User: How does this antibody Fv sit on its target, the bacterial regulatory protein ArsR?

Target: MARQLVHPDLRNVSIAQVLSALGDPARLRIMTVLGDGEEHPRGDFDIGVGPSTLSHHMKTLREAGLTQHRLEGTRCFVSLRKDAMRRFPELLESVLEAFTAEVSGVLRTTPR

Starting design: VH: QVQLQESGPGLVKPSETLSLTCTVSGFSVSLFPGHWVRQAPGKGLEWLGVIKRKGKTYYNTPFTSRLTISVDTSKNQFSLKLSSVTAADTAVYYCARSILGFIDHWGQGTLVTVSS VL: EIVLTQSPDFQSVTPKEKVTITCRASQSVDYDLHWYQQKPDQSPKLLIKHADLLQSGIPSRFSGSGSGTDFTLTINSLEAEDAATYYCQQSDSTQLTFGQGTKLEIK

Advisor: All structures and binding effects here come from computation, not measurement. H: and L: mark the binder's heavy and light chains, unprefixed residues belong to the target, and numbering is sequential along each chain.

CDR-H3 lies against the helical residues Glu93, Leu96 and Glu97 and makes a backbone hydrogen bond with Gly35. CDR-H1 reaches Asp36 and Thr100, CDR-H2 meets Val33 and Glu38, and the light chain covers Lys82, Arg86 and Pro89. This design is our first baseline.

User: What happens with H:Leu31→His, H:Arg53→Leu, H:Ile99→Leu and L:Leu53→Glu?

Advisor: The original residues touch Thr100, Val33, Leu96 and Pro89, respectively. Predicted affinity falls sharply. The mutant cannot be placed reliably on the target, so its contacts offer no explanation.

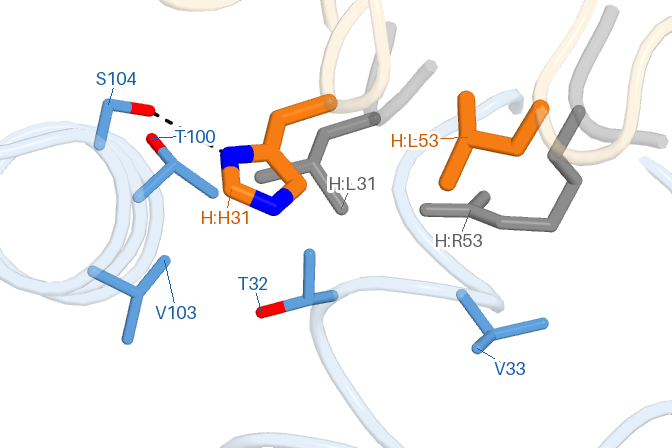
H:Leu31→His and H:Arg53→Leu near Val33 and Thr100, with old side chains gray, new ones orange and target residues blue. Here and below, any dashes link polar atoms that lie close in one sampled model; a bond that most other predictions lack is treated as absent in the text.

User: And H:Pro33→Lys, H:Arg53→Trp, H:Arg97→Ser and L:Lys49→Arg?

Advisor: The first two rest on Asp36 and Val33, and the others form salt bridges with Glu97 and Glu93. The predicted loss is large, and the binding geometry is uncertain. Serine cannot keep the Glu97 bridge, which may contribute.

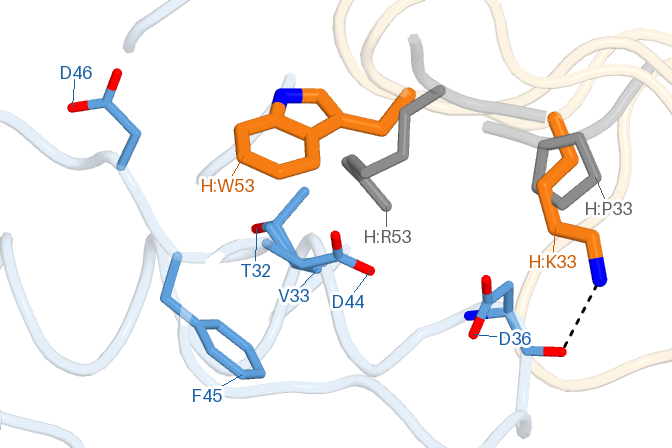
H:Arg53→Trp and H:Pro33→Lys near Val33, Asp36 and Asp44.

User: What about L:Asp30→Tyr alone?

Advisor: This CDR-L1 aspartate grazes Lys82. Predicted affinity is essentially unchanged. Tyrosine lies against the lysine, perhaps trading a weak charge attraction for packing of similar worth, and the edit is not kept.

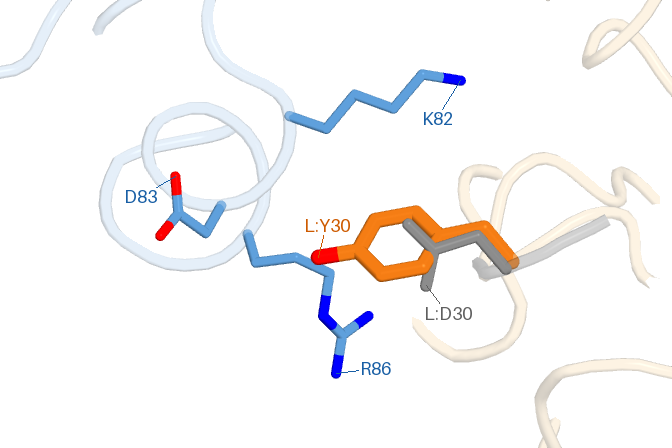
L:Asp30→Tyr beside Lys82, Asp83 and Arg86.

User: How do H:Phe27→Glu, H:Phe32→Gly, H:Asp104→Tyr and L:Asp32→Leu fare?

Advisor: H:Phe27 brushes Ser104, H:Phe32 rests on Thr100, H:Asp104 sits near Glu97, and L:Asp32 pairs with Lys82. Predicted affinity falls steeply. No dependable arrangement emerges, though removing two aromatic rings and a salt bridge could cost both loop shape and attraction.

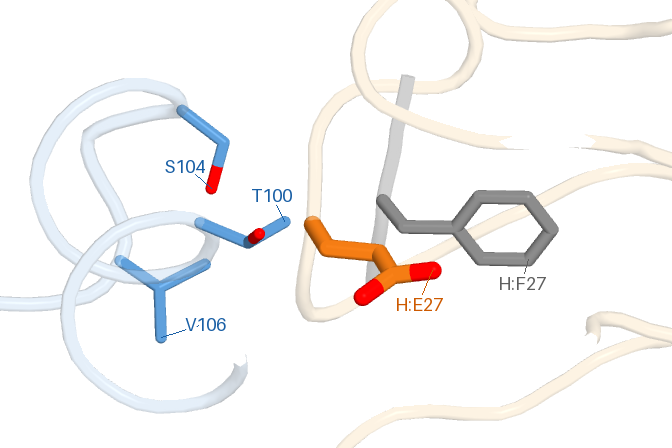
H:Phe27→Glu near Thr100, Ser104 and Val106.

User: What does H:Asp104→Asn do?

Advisor: The CDR-H3 aspartate holds its negative charge close to that of Glu97. Replacing it brings a large predicted gain. Asparagine hydrogen-bonds to Glu97, H:Ile99 now packs there too, and L:Lys49 gains a salt bridge with Glu90. A neutral amide of similar size probably turns repulsion into attraction. This mutant becomes the baseline.

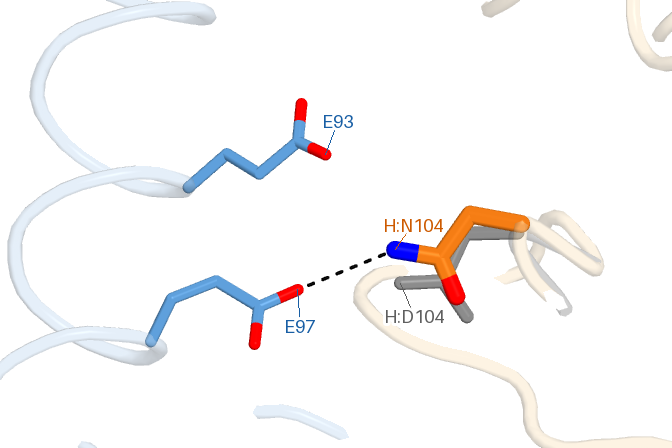
H:Asp104→Asn beside Glu93 and Glu97.

User: And H:Leu31→Asp, H:Arg53→Asn, L:Leu53→Ile and L:Leu54→His?

Advisor: H:Leu31 contacts Thr32 and Thr100, H:Arg53 meets Val33, L:Leu53 meets Pro89, and L:Leu54 skims Glu90. Predicted affinity rises, and all four edits carry forward. H:Asn53 hydrogen-bonds to the Thr32 backbone and lies against Asp36, L:Ile53 adds Glu90, and the other two keep their partners. Nearby, H:Lys52 bonds to the Asp36 backbone. A closer CDR-H2 fit may help, but this mutant cannot separate the edits.

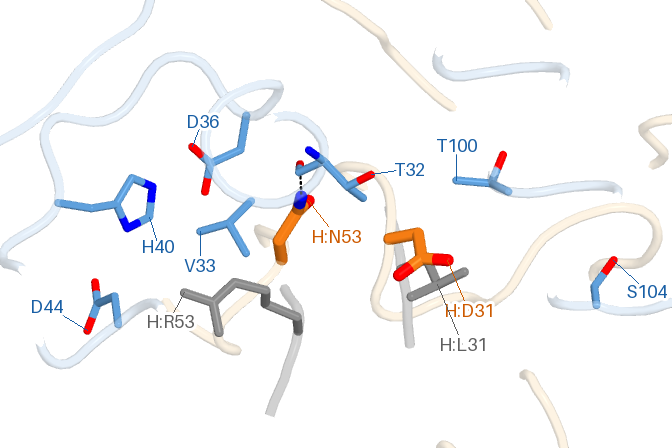
H:Leu31→Asp and H:Arg53→Asn near Thr32, Asp36 and Thr100.

User: What if one is reversed, with H:Asn53→Arg?

Advisor: Asparagine engages the Thr32 backbone and Asp36. The reversal gives a predicted loss. Arginine returns to Val33, and neighbouring H:Lys54 lets go of Asp44. A short hydrogen-bonding side chain seems to fit better here than a long positive one, despite the acidic surroundings.

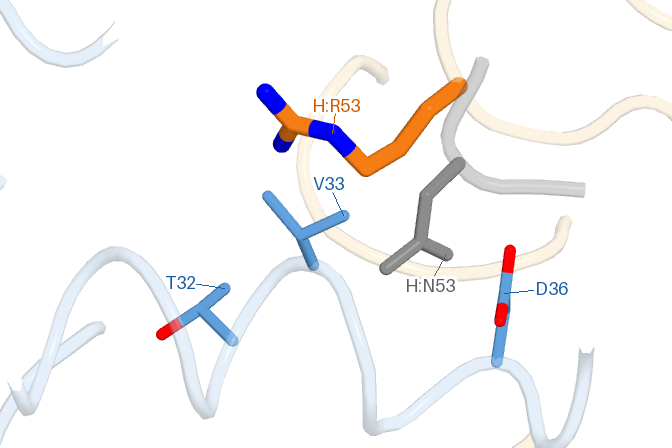
H:Asn53→Arg beside Thr32, Val33 and Asp36.

User: How about H:Arg97→Phe?

Advisor: This CDR-H3 arginine forms a salt bridge with Glu97. Predicted affinity falls a long way. Phenylalanine finds no lasting partner, and some packing on Thr32, Asp36 and Glu38 disappears despite new contacts elsewhere. The charge pair is probably an anchor that a nonpolar ring cannot replace.

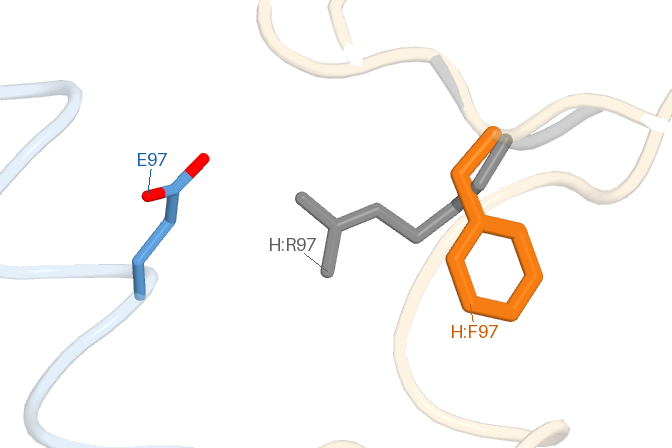
H:Arg97→Phe beside Glu97.

User: And L:His54→Lys?

Advisor: The CDR-L2 histidine only just reaches Glu90. Predicted affinity holds about level, so histidine stays. Lysine is equally marginal, apparently too peripheral for its charge to matter.

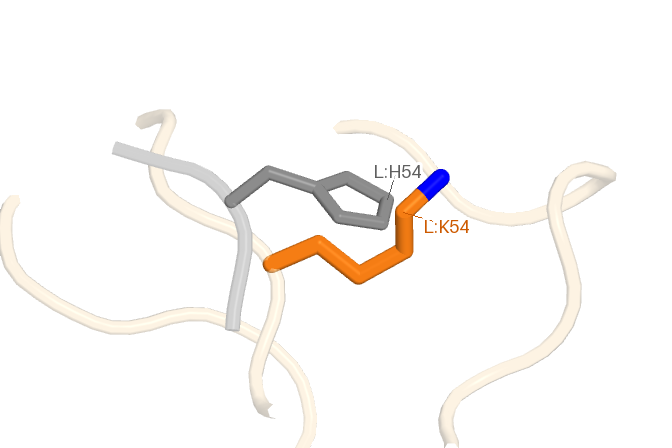
L:His54→Lys, with no target residue close enough to draw.

User: What comes of H:Gly101→Lys?

Advisor: This CDR-H3 glycine has no consistent target contact. There is a predicted gain, and the lysine joins the baseline. It packs against Gly37, while H:Ile99 and H:Leu100 gain contact with Leu96, although H:Lys52 loses contacts with Asp36 and Glu38. Positive charge plausibly suits the acidic stretch around Gly37 and helps seat CDR-H3.

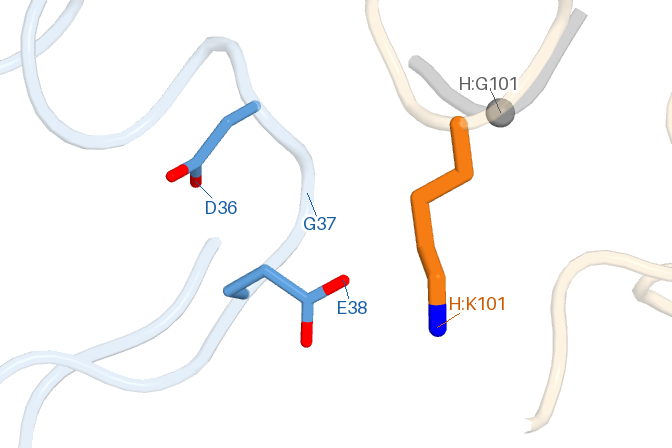
H:Gly101→Lys near Asp36, Gly37 and Glu38.

User: What about H:Phe27→Pro, H:Ile99→Leu, H:Leu100→Pro and L:Ser56→Trp?

Advisor: H:Phe27 and L:Ser56 graze Ser104 and Glu90. H:Ile99 contacts Glu93, Leu96 and Glu97, while H:Leu100 bonds to the Gly35 backbone and nestles among Met85, Leu92, Glu93 and Leu96. A large predicted loss follows. H:Pro27 reaches Thr100 and H:Leu99 keeps its partners, but the binder shifts and the H:Arg97 salt bridge breaks. H:Pro100, lacking a backbone NH, retains only packing on Gly35, making it a likely but unisolated cause.

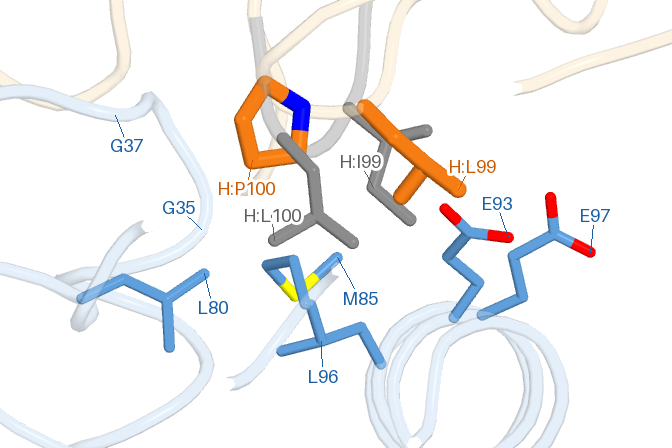
H:Leu100→Pro and H:Ile99→Leu near Gly35, Met85 and Leu96.

User: And H:Phe102→Tyr?

Advisor: The CDR-H3 ring lies against Glu93. Predicted affinity stays about the same, and phenylalanine is retained. Tyrosine adds a hydrogen bond to Glu93, which may only repay the cost of taking both groups out of water.

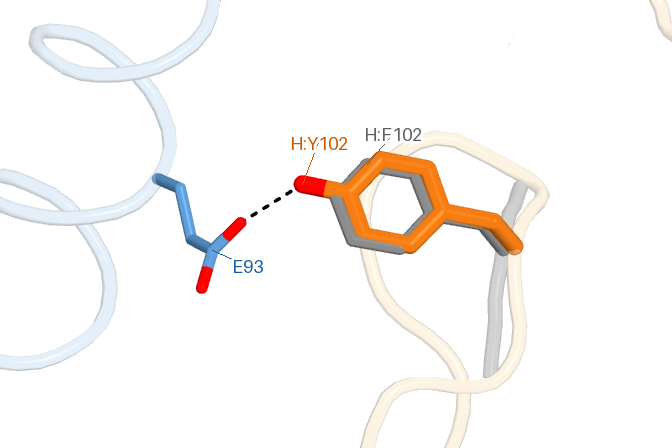
H:Phe102→Tyr beside Glu93.

User: How does CDR-H1 respond to H:Gly26→Glu, H:Phe27→Gly, H:Ser30→Gly and H:Pro33→Glu?

Advisor: The first two lightly touch the helix around Ser104, H:Ser30 has no stable partner, and H:Pro33 rests on Asp36. Predicted affinity falls. H:Glu26 reaches Val106, but H:Glu33 puts negative charge beside Asp36, and H:Phe32 loses Thr100. Repulsion and a more flexible, glycine-rich loop could both contribute.

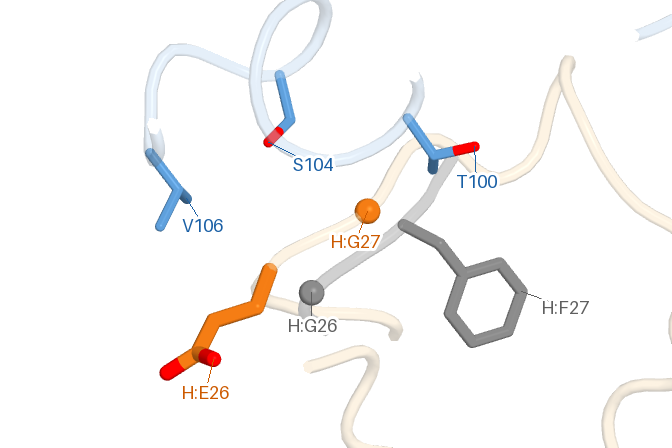
H:Gly26→Glu and H:Phe27→Gly near Thr100, Ser104 and Val106.

User: What does H:His105→Asn do?

Advisor: This CDR-H3 histidine makes only glancing contact with Glu97. The result is a predicted loss. Asparagine has no persistent contact, but so small a difference does not readily explain the outcome.

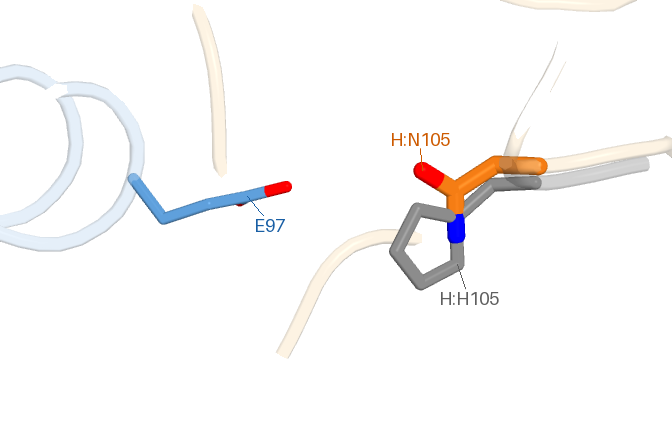
H:His105→Asn near Glu97.

User: And H:Asp31→Thr, H:Phe32→Thr, H:Arg97→Ala and L:Ile53→Val?

Advisor: The first two contact Thr100, with H:Asp31 also on Thr32. H:Arg97 pairs with Glu97, and L:Ile53 meets Pro89. Predicted affinity falls sharply. Valine keeps Pro89, but both new threonines scarcely reach Thr100, alanine forfeits the salt bridge, and CDR-H3 loses packing along the helix. This fits an anchoring role for H:Arg97, though the other edits may share responsibility.

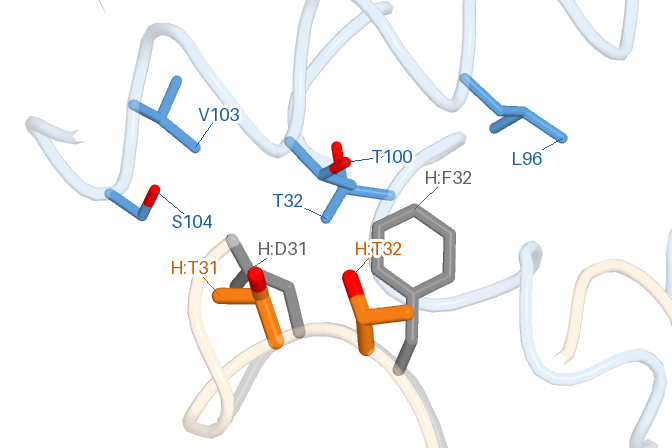
H:Asp31→Thr and H:Phe32→Thr near Thr32, Leu96 and Thr100.

User: What happens with H:Ser28→Phe, H:Asp31→Leu, H:Phe32→Leu and L:Leu96→Trp?

Advisor: H:Ser28 skims Ser104, H:Asp31 contacts Thr32 and Thr100, H:Phe32 rests on Thr100, and L:Leu96 has no regular target partner. Predicted affinity rises, making this the baseline. H:Phe28 covers Val103 and Ser104, with a backbone hydrogen bond to the latter. H:Leu31 keeps both threonines, H:Leu32 meets Gly35, and L:Trp96 stays off the target. Broader nonpolar coverage of the helix is a plausible reason, although no edit is isolated.

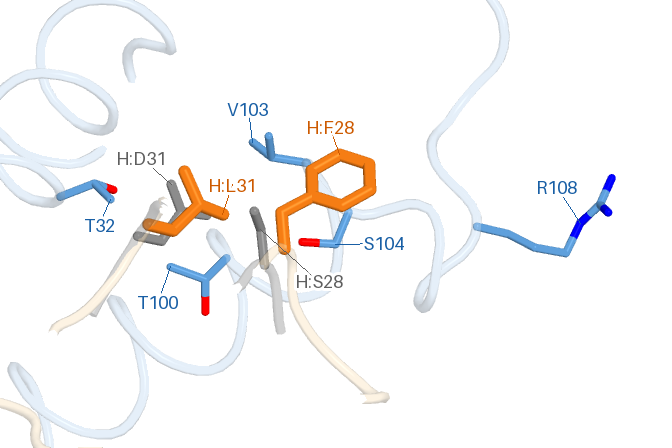
H:Asp31→Leu and H:Ser28→Phe near Thr100, Val103 and Ser104.

User: How about H:Phe28→Leu, H:Leu100→Phe, H:Asn104→His and L:Asp32→Ser?

Advisor: H:Phe28 lies on Val103 and Ser104, and H:Leu100 on Gly35, Leu92, Glu93 and Leu96. H:Asn104 bonds to Glu93 and Glu97, while L:Asp32 now lacks a firm contact. This mutant shows a predicted loss. H:Phe100 additionally reaches Leu80 and Met85, but H:Leu28 trades Val103 for Leu107, and H:His104 bonds only to Glu93. The missing Glu97 bond or crowding by H:Phe100 may outweigh the extra packing.

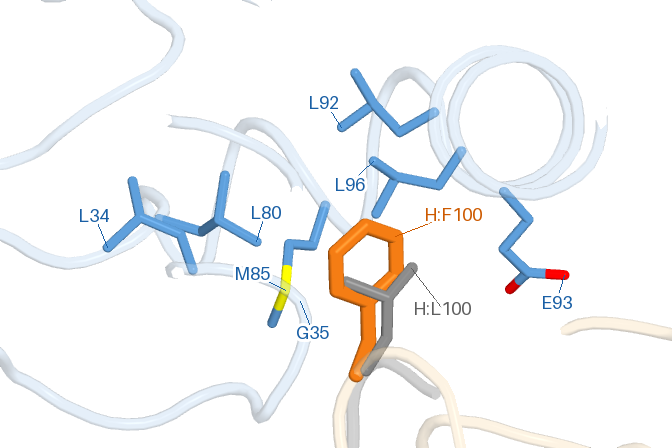
H:Leu100→Phe among Leu80, Met85, Leu92 and Leu96.

User: And H:Phe28→Ala, H:Ile99→Leu, H:Asn104→Asp and L:Trp96→Leu?

Advisor: H:Phe28 covers Val103 and Ser104, H:Ile99 meets Leu96 and Glu97, H:Asn104 bonds to Glu93 and Glu97, and L:Trp96 is unengaged. Predicted affinity falls. H:Ala28 loses Val103, H:Leu99 exchanges Glu97 for Glu93, and H:Asp104 again sets like charges together at Glu97. That repulsion probably contributes, given the earlier single edit there.

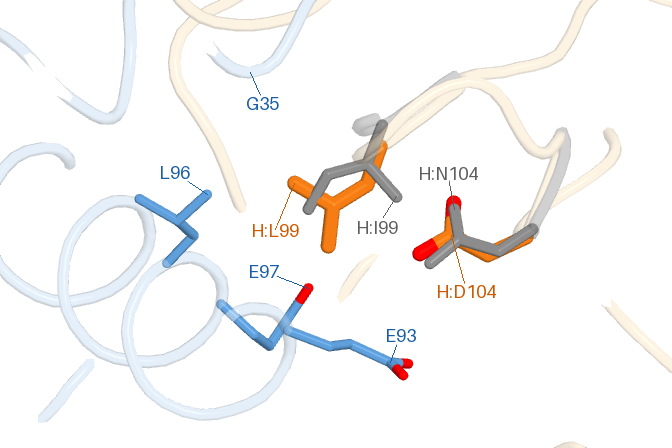
H:Ile99→Leu and H:Asn104→Asp near Glu93, Leu96 and Glu97.

User: Which design comes out best overall?

Advisor: The current baseline, with a large predicted gain over the start. It carries H:Ser28→Phe, H:Phe32→Leu, H:Arg53→Asn, H:Gly101→Lys, H:Asp104→Asn, L:Leu53→Ile, L:Leu54→His and L:Leu96→Trp, with H:Leu31 restored.

Final design: VH: QVQLQESGPGLVKPSETLSLTCTVSGFFVSLLPGHWVRQAPGKGLEWLGVIKNKGKTYYNTPFTSRLTISVDTSKNQFSLKLSSVTAADTAVYYCARSILKFINHWGQGTLVTVSS VL: EIVLTQSPDFQSVTPKEKVTITCRASQSVDYDLHWYQQKPDQSPKLLIKHADIHQSGIPSRFSGSGSGTDFTLTINSLEAEDAATYYCQQSDSTQWTFGQGTKLEIK

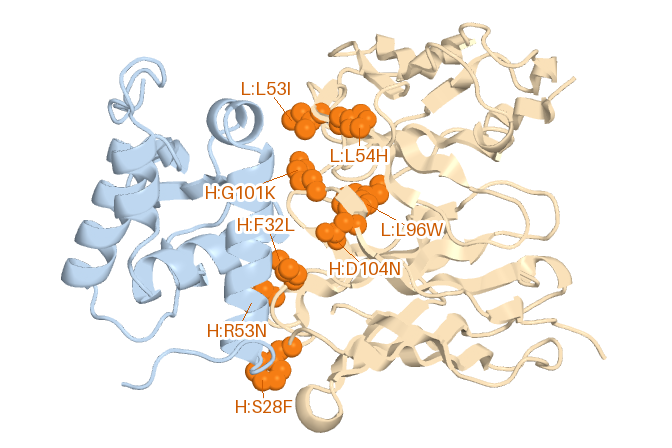
The final complex, with the target pale blue, the binder pale orange and side chains that differ from the start as orange spheres.

User: So what does this target want from a binder?

Advisor: The predictions favor positive or neutral polar partners for its acidic surface. Single edits support H:Arg97 pairing with Glu97, H:Asn104 bonding to Glu93 and Glu97, and H:Lys101, which forms a salt bridge with Glu38 in the final complex. They also favor H:Asn53 over arginine and H:His105 over asparagine, though neither is a firm contact in that complex.

Nonpolar packing appears to complete the fit, on evidence from combined edits: aliphatic H:Ile99 and H:Leu100 at Leu96, an intact backbone bond from H:Leu100 to Gly35, and aromatic H:Phe28 at Val103. The light chain supplies complementary charges, with L:Asp30 at Lys82, L:Asp52 at Arg86 and L:Lys49 at Glu93.

The predictions argue most clearly against an acid beside Glu97 or the removal of H:Arg97, and more tentatively against an acid beside Asp36 or proline in place of H:Leu100. An extra contact alone, as with H:Tyr102 or L:Tyr30, need not bring a predicted gain.